Shaping a minibinder against a DUF4926 domain-containing protein

The starting design is a helical minibinder of 67 residues that lays its second and fourth helices across the strands of its target, a DUF4926 domain-containing protein from Cyanophyceae. All structures here are computer models, and all effects on binding are predicted from them rather than measured.

Target sequence: MNSFNLFDTVKTIEAIFLANGDIASSDTIGVIVDIYNDGEAYEVELFGNWVEYNQEGKLIVSHSNSFNAFVETIAVITLYPQQINFVKPARETVGIRAQLLGILDELSKEKLNQVKDFAETLQ

Starting binder: METLDEFLDRYGISFRDFLEAYREGRRISVDGDAELLRDPRQRRAFLIYVLYQFFLFGRSPDDFDFR

Predicted structure:
């Protein structure tokens, strides 16, 4: 049973019809940006071409070797687990290390400093 | 390979702040209007969005020269 976490990297296994009438081909890279009903469906950000801003401030197609290039988002769309394959995890999700990281996510800057100070005493 | 946690540590941002910045940066990217990047807050959000993409696609952030 496929299960994905926020920001896990995935890729499509079939062509995806987009709301604007375009089609994302199979093997389109994406990331999980939301999870519905405990993984019955996912909101997936799909990535497209390398692009860059031209001198007029408009996006044009570019290449991964260009210093000014980045990757466009072609869709944020609901996909089902059978439409995507796992590529790589975003975060550790099991074990004590993962539990600690989850706690740290919820702490204020002041509390983070206190945890850091305490951890330094254990070295 | 790097993880999101390594990205957050490298750029000194919390997961909550990352989510907020990433969503705003994507919105700016989809809008496609470079004038939005004149605002420092929007520019920062866009940069976080782009830098995480480099992390995803294995491109060095040291090569990115956004002006």
């Amino acid at each position: 049973m496929n299960s994905f976490n926020l920001f896990d990297t995935v890729k499509t296994i079939e062509a995806i019809f987009l709301a604007n009438g375009d089609i994302a081909s199979s093997d389109t890279i994406g990331v999980i940006v939301d999870i519905y009903n405990d993984g019955e469906a996912y909101e997936v950000e799909l990535f497209g071409n390398w692009v860059e801003y031209n001198q007029e401030g408009k996006l044009i197609v570019s290449h991964s070797n260009s210093f000014n290039a980045f990757v466009e988002t072609i869709a944020v769309i609901t996909l089902y687990p059978q439409q995507i394959n796992f590529v790589k995890p975003a975060r550790e999700t099991v074990g004590i290390r993962a539990q600690l990281l989850g706690i740290l996510d919820e702490l204020s800057k002041e509390k983070l400093n206190q945890v850091k100070d305490f951890a330094e005493t254990l070295q | 390979m790097e993880t999101l946690d390594e990205f957050l540590d490298r750029y000194g941002i919390s997961f909550r702040d990352f989510l907020e910045a990433y969503r705003e940066g994507r919105r700016i990217s989809v809008d496609g209007d470079a004038e939005l990047l004149r605002d420092p807050r929007q520019r920062r959000a866009f940069l976080i969005y782009v830098l995480y993409q480099f992390f995803l696609f294995g491109r060095s952030p040291d090569d990115f020269d956004f002006r």

The binder's Leu4, Phe18, Leu19, Tyr22 and Tyr52 gather around target Phe7, while its Leu56 and Phe57 cover target Phe47. Binder Tyr22, Arg26 and Tyr49 make polar contacts with target Glu45. Each design below is made from the best one so far, the baseline, and compared with it.

We begin with tryptophan in place of Asp5, asparagine in place of Tyr49 and tyrosine in place of Val50. Asp5 forms a salt bridge with target Arg91, Tyr49 hydrogen-bonds to target Glu45 and Thr73, and Val50 rests on target Phe70. With these mutations, the binder is predicted to hold the target less firmly. No reliable pose emerges, so lost polar pairing is only a possible cause.

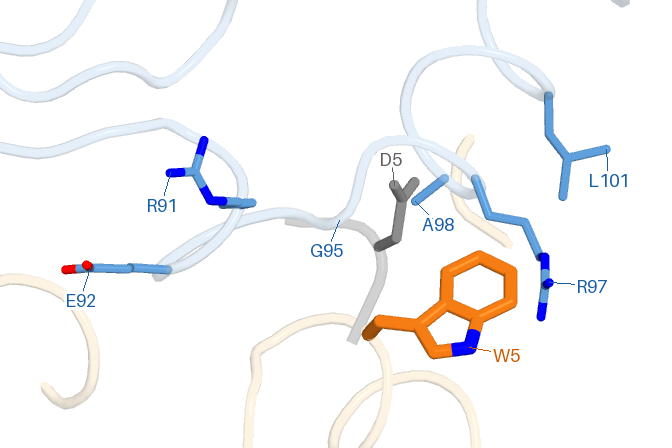
Tryptophan (orange) in place of Asp5 (gray), with target residues including Arg91 and Leu101 in blue. Here and below, any dashes link polar atoms that lie close in one sampled model; the text follows the consensus of the predictions, so the two can differ.

Next comes valine in place of Phe54, whose ring lies against target Trp50. For this binder, the mutation is expected to hinder binding greatly. The model cannot place the variant with confidence; valine's small size or poor fit to helices may contribute.

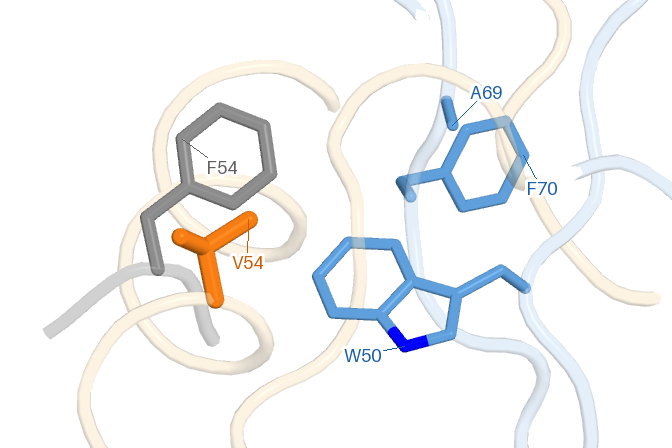
Valine in place of Phe54, overlaid on the earlier pose near target Trp50 and Phe70.

Now leucine replaces Tyr22 and alanine replaces Asp63. Tyr22 touches target Phe7 and hydrogen-bonds to target Glu45, whereas Asp63 only grazes target Phe67. Compared with the baseline, this binder shows a large loss of predicted affinity. Its pose is uncertain. The missing tyrosine is the natural suspect, but the mutations are not tested separately.

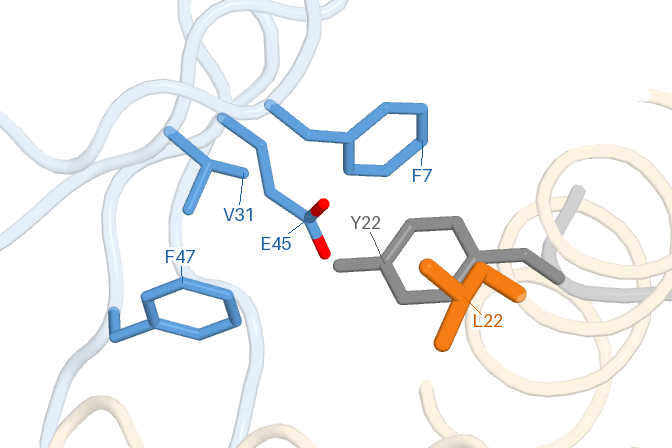
Leucine in place of Tyr22, overlaid on the earlier pose near target Phe7 and Glu45.

Consider arginine in place of Leu8, which brushes target Arg91, with tyrosine in place of Arg26, which pairs with target Glu45 and lies along target Thr73 and Val76. As a result, much predicted affinity is lost. There is no dependable structure to show why.

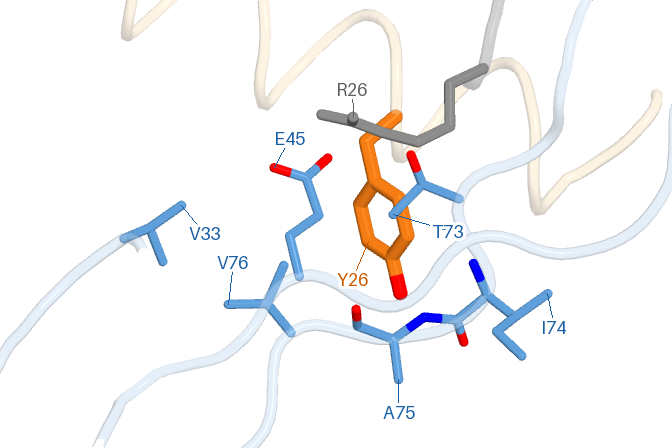
Tyrosine in place of Arg26, with target Glu45, Thr73 and Val76.

Another design has serine in place of Asp5, tyrosine in place of Arg23 and valine in place of Tyr49. Asp5 and Tyr49 have the polar partners described above, and Arg23 skims target Val33. Introduced into the baseline, these mutations produce a loss in modelled binding. Tyr23 reaches the target's Phe7 and Val33 backbone, and Ser5 bonds backbone to backbone with target Ala90. However, the salt bridge to target Arg91 disappears and Val49 finds no steady partner, which may outweigh the gains.

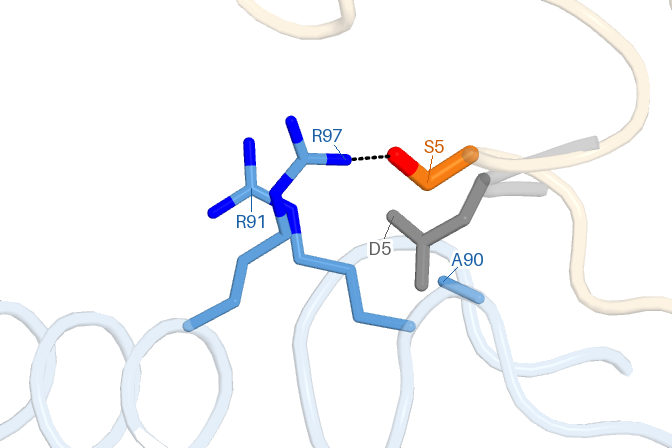
Serine in place of Asp5 near target Ala90 and Arg91, with the old binder overlaid on the new pose.

We return to Phe54, beside target Trp50, and put tryptophan there. With this mutation, the binder is predicted to hold the target far less firmly, and its placement is unresolved. Both a smaller and a larger residue fare badly, suggesting that shape matters here.

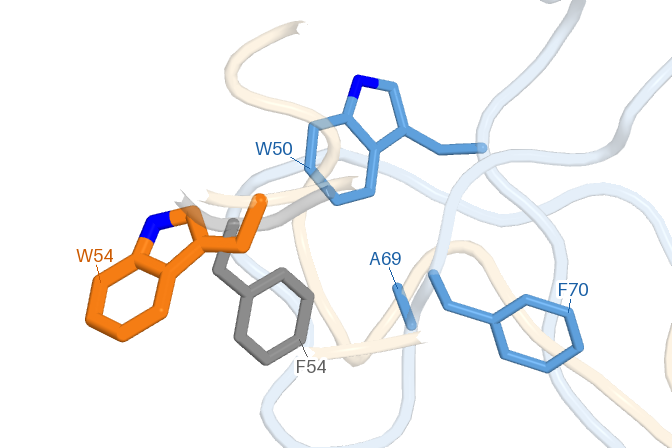
Tryptophan in place of Phe54, overlaid on the earlier pose near target Trp50 and Phe70.

Next, glutamine replaces Met1, which leans on target Lys88, and phenylalanine replaces Leu56, which sits against target Val31 and Phe47. The pair greatly hinders computed binding. The ring may be too bulky, though no trustworthy pose confirms this.

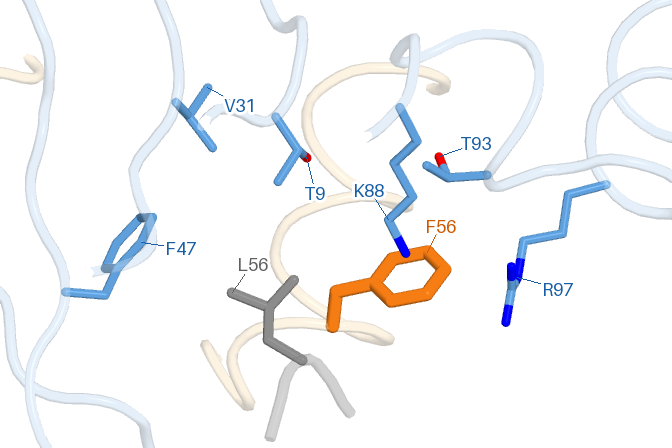
Phenylalanine in place of Leu56, with target Thr9, Val31 and Phe47.

Still on the starting design, take glutamate in place of Arg26, the partner of target Glu45, and leucine in place of Val30, which scarcely reaches target Thr73. Compared with the baseline, this binder shows a gain in predicted affinity, and both mutations carry forward. Leu30 settles on target Thr73 and Val76, and binder Arg23 gains a salt bridge with target Asp34. These contacts may compensate for Glu26 sitting near the like charge of target Glu45. Binder Phe54 also leaves target Trp50, so that contact alone is unlikely to explain its earlier sensitivity.

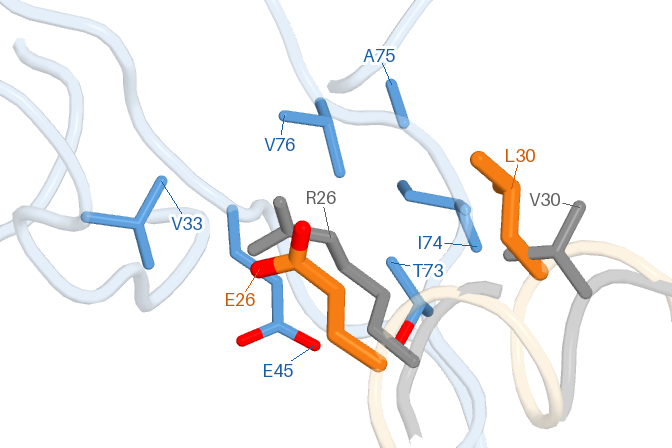
Glutamate in place of Arg26 and leucine in place of Val30, with target Glu45, Thr73 and Val76.

Now phenylalanine replaces Gly32, a loop residue lightly touching target Tyr53 and Leu59, and glutamate replaces Gln53, which hydrogen-bonds to the backbone of target Val71. As a result, predicted affinity falls steeply. No clear pose results; crowding at the loop and loss of glutamine's hydrogen-bond donor are both plausible causes.

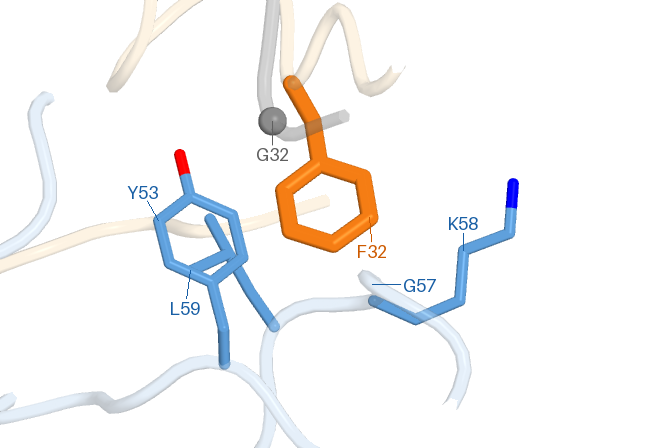
Phenylalanine in place of Gly32, overlaid on the earlier pose near target Tyr53 and Leu59.

The next design has alanine in place of Ser29, arginine in place of Tyr49 and phenylalanine in place of Tyr52. Ser29 and Tyr49 hydrogen-bond to target Thr73, Tyr49 also to target Glu45, and Tyr52 meets target Phe7. Introduced into the baseline, the mutations produce a gain in modelled binding, and all are kept. Ala29 gives up the hydrogen bonds, but Arg49 forms a salt bridge with target Glu45, and Phe52 contacts target Phe7, Val31 and Val94. Restored charge pairing and broader nonpolar contact could each contribute.

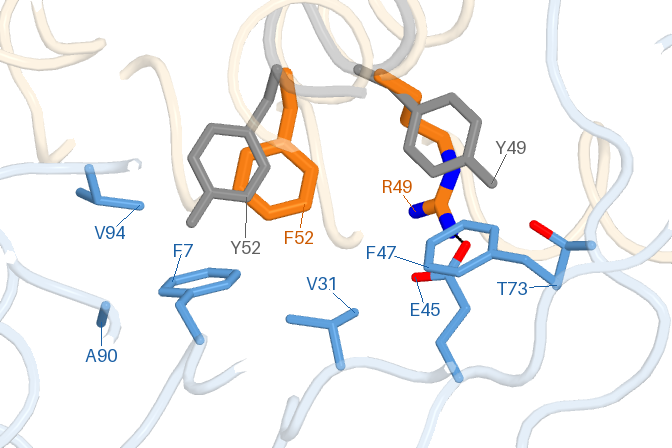
Phenylalanine in place of Tyr52 and arginine in place of Tyr49, with target Phe7, Val31 and Glu45.

In the binder's tail, leucine replaces Asp65, which rests against target Phe67. With this mutation, the binder is predicted to hold the target more firmly, and it becomes the baseline. Leu65 has no stable target contact, so local contacts do not explain the gain. Elsewhere, binder Leu4 returns to target Phe7 and Ala90, which it leaves in the preceding design.

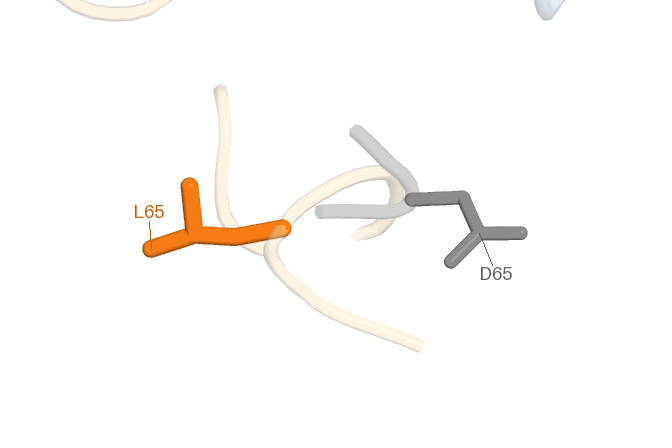
Leucine in place of Asp65, with the old binder overlaid on the new pose and no target residue close enough to draw.

Now take tryptophan in place of Leu56, which nestles among target Thr9, Val31 and Phe47. The mutation is expected to hinder binding severely. Trp56 trades target Thr9 and Phe47 for target Phe7 and Thr93, and binder Leu4 moves again. Together with the earlier phenylalanine design, this suggests a site ill suited to aromatic bulk.

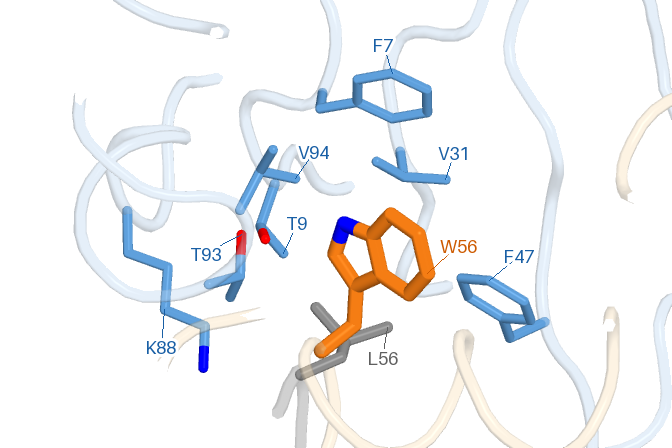
Tryptophan in place of Leu56, with target Phe7, Thr9, Val31 and Phe47.

Next, threonine replaces Arg16, glutamate replaces Tyr22 and arginine replaces Gln53. The old residues hydrogen-bond to the target's Leu107 backbone, Glu45 and Val71 backbone, respectively. Compared with the baseline, this binder shows a large drop in computed affinity. The pose shifts, and although Arg53 pairs with target Glu45, Glu22 brings a like charge beside it and abandons target Phe7. Thr16 makes only glancing contact. The losses probably outweigh the new salt bridge.

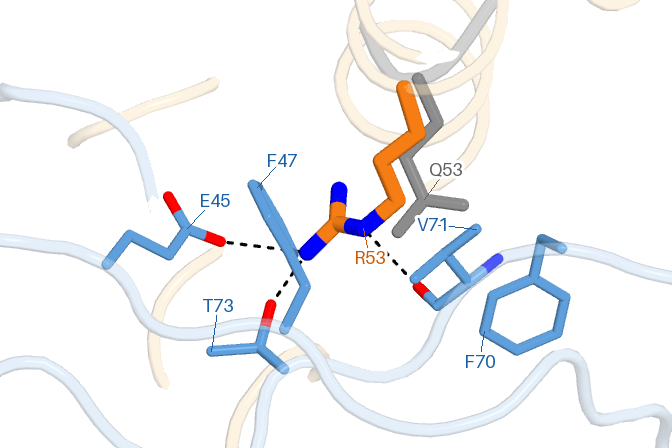
Arginine in place of Gln53, with target Glu45, Phe47, Val71 and Thr73.

Consider glutamate in place of Gly32, whose backbone now hydrogen-bonds to target Tyr53. As a result, a great deal of predicted affinity is lost. Glu32 touches target Leu59 but loses that bond and approaches target Glu72, so both loop geometry and repulsion may matter.

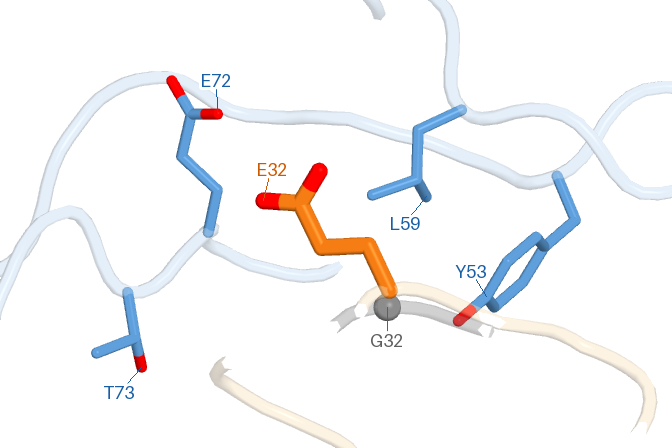
Glutamate in place of Gly32, with target Tyr53, Leu59 and Glu72.

Another design combines glutamine in place of that same Gly32 with aspartate in place of Arg16, bonded to target Leu107, and tyrosine in place of Phe18, beside target Phe7. Introduced into the baseline, they produce a large loss in modelled binding. Tyr18 keeps its contact, Asp16 has none that persists, and Gln32 bonds to target Glu72 instead of target Tyr53. No single cause is isolated, but every design replacing Gly32 suffers, suggesting that the loop needs glycine's conformational freedom.

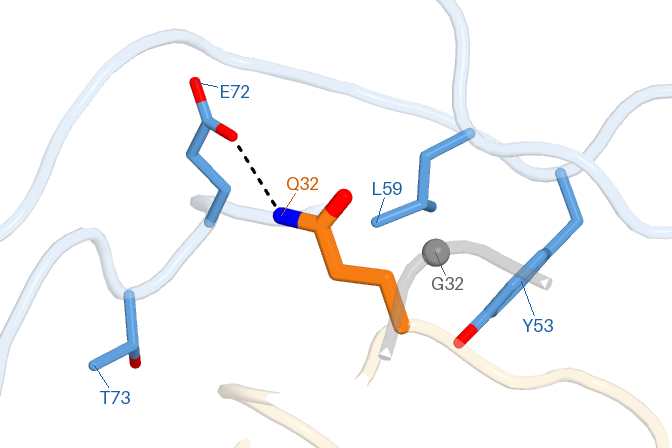
Glutamine in place of Gly32, with target Tyr53, Leu59 and Glu72.

Now threonine replaces Phe52, which lies against target Phe7 and Val31. With this mutation, the binder is predicted to hold the target much less firmly. Thr52 makes no lasting contact and the pose shifts, implying that the ring helps seat the binder.

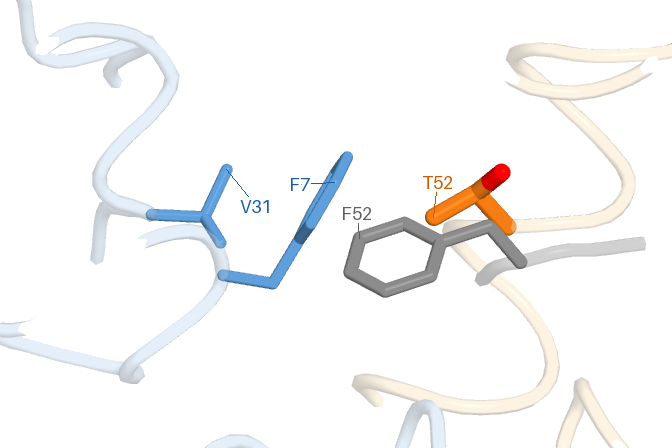
Threonine in place of Phe52, with target Phe7 and Val31.

Take valine in place of Phe57, which spans target Phe47, Trp50 and Val71. The mutation strongly hinders computed binding. Val57 reaches only target Trp50, and is probably too short to cover this hydrophobic patch.

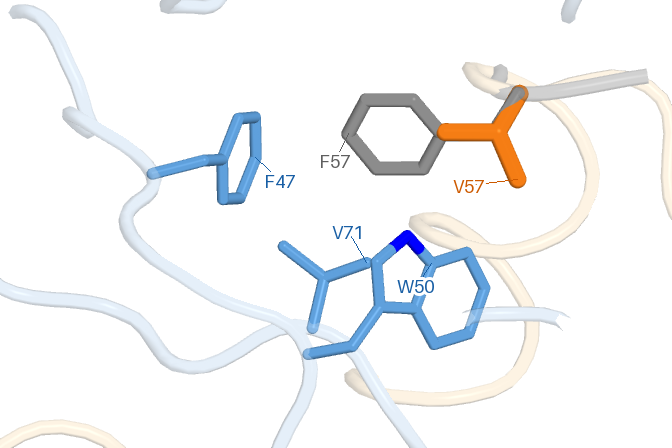
Valine in place of Phe57, with target Phe47, Trp50 and Val71.

The best design overall therefore carries Glu26, Ala29, Leu30, Arg49, Phe52 and Leu65, and is predicted to bind far better than the start.

Final binder: METLDEFLDRYGISFRDFLEAYREGERIALDGDAELLRDPRQRRAFLIRVLFQFFLFGRSPDDFLFR

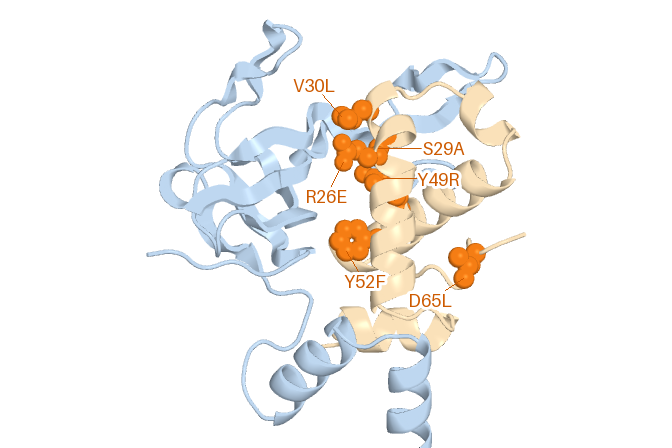
The final complex, with the target pale blue, the binder pale orange and side chains that differ from the start as orange spheres.

The predictions favor well-fitted hydrophobic side chains on the binder: phenylalanine at 52 against target Phe7 and Val31, leucine at 56 among target Thr9, Val31 and Phe47, and phenylalanine at 57 across target Phe47, Trp50 and Val71. They also favor keeping binder Gly32 and Phe54, and using leucine at 65, although contacts do not explain the latter two.

With less certainty, because these positions change only in groups, they favor binder Tyr22 and Arg49 as partners for target Glu45, binder Gln53 for the backbone of target Val71, and binder Leu30 against target Val76. They argue against aromatic bulk at 56, small residues at 52 or 57, and a side chain at 32, and they suggest that one new salt bridge or hydrogen bond may not repay the contacts given up for it.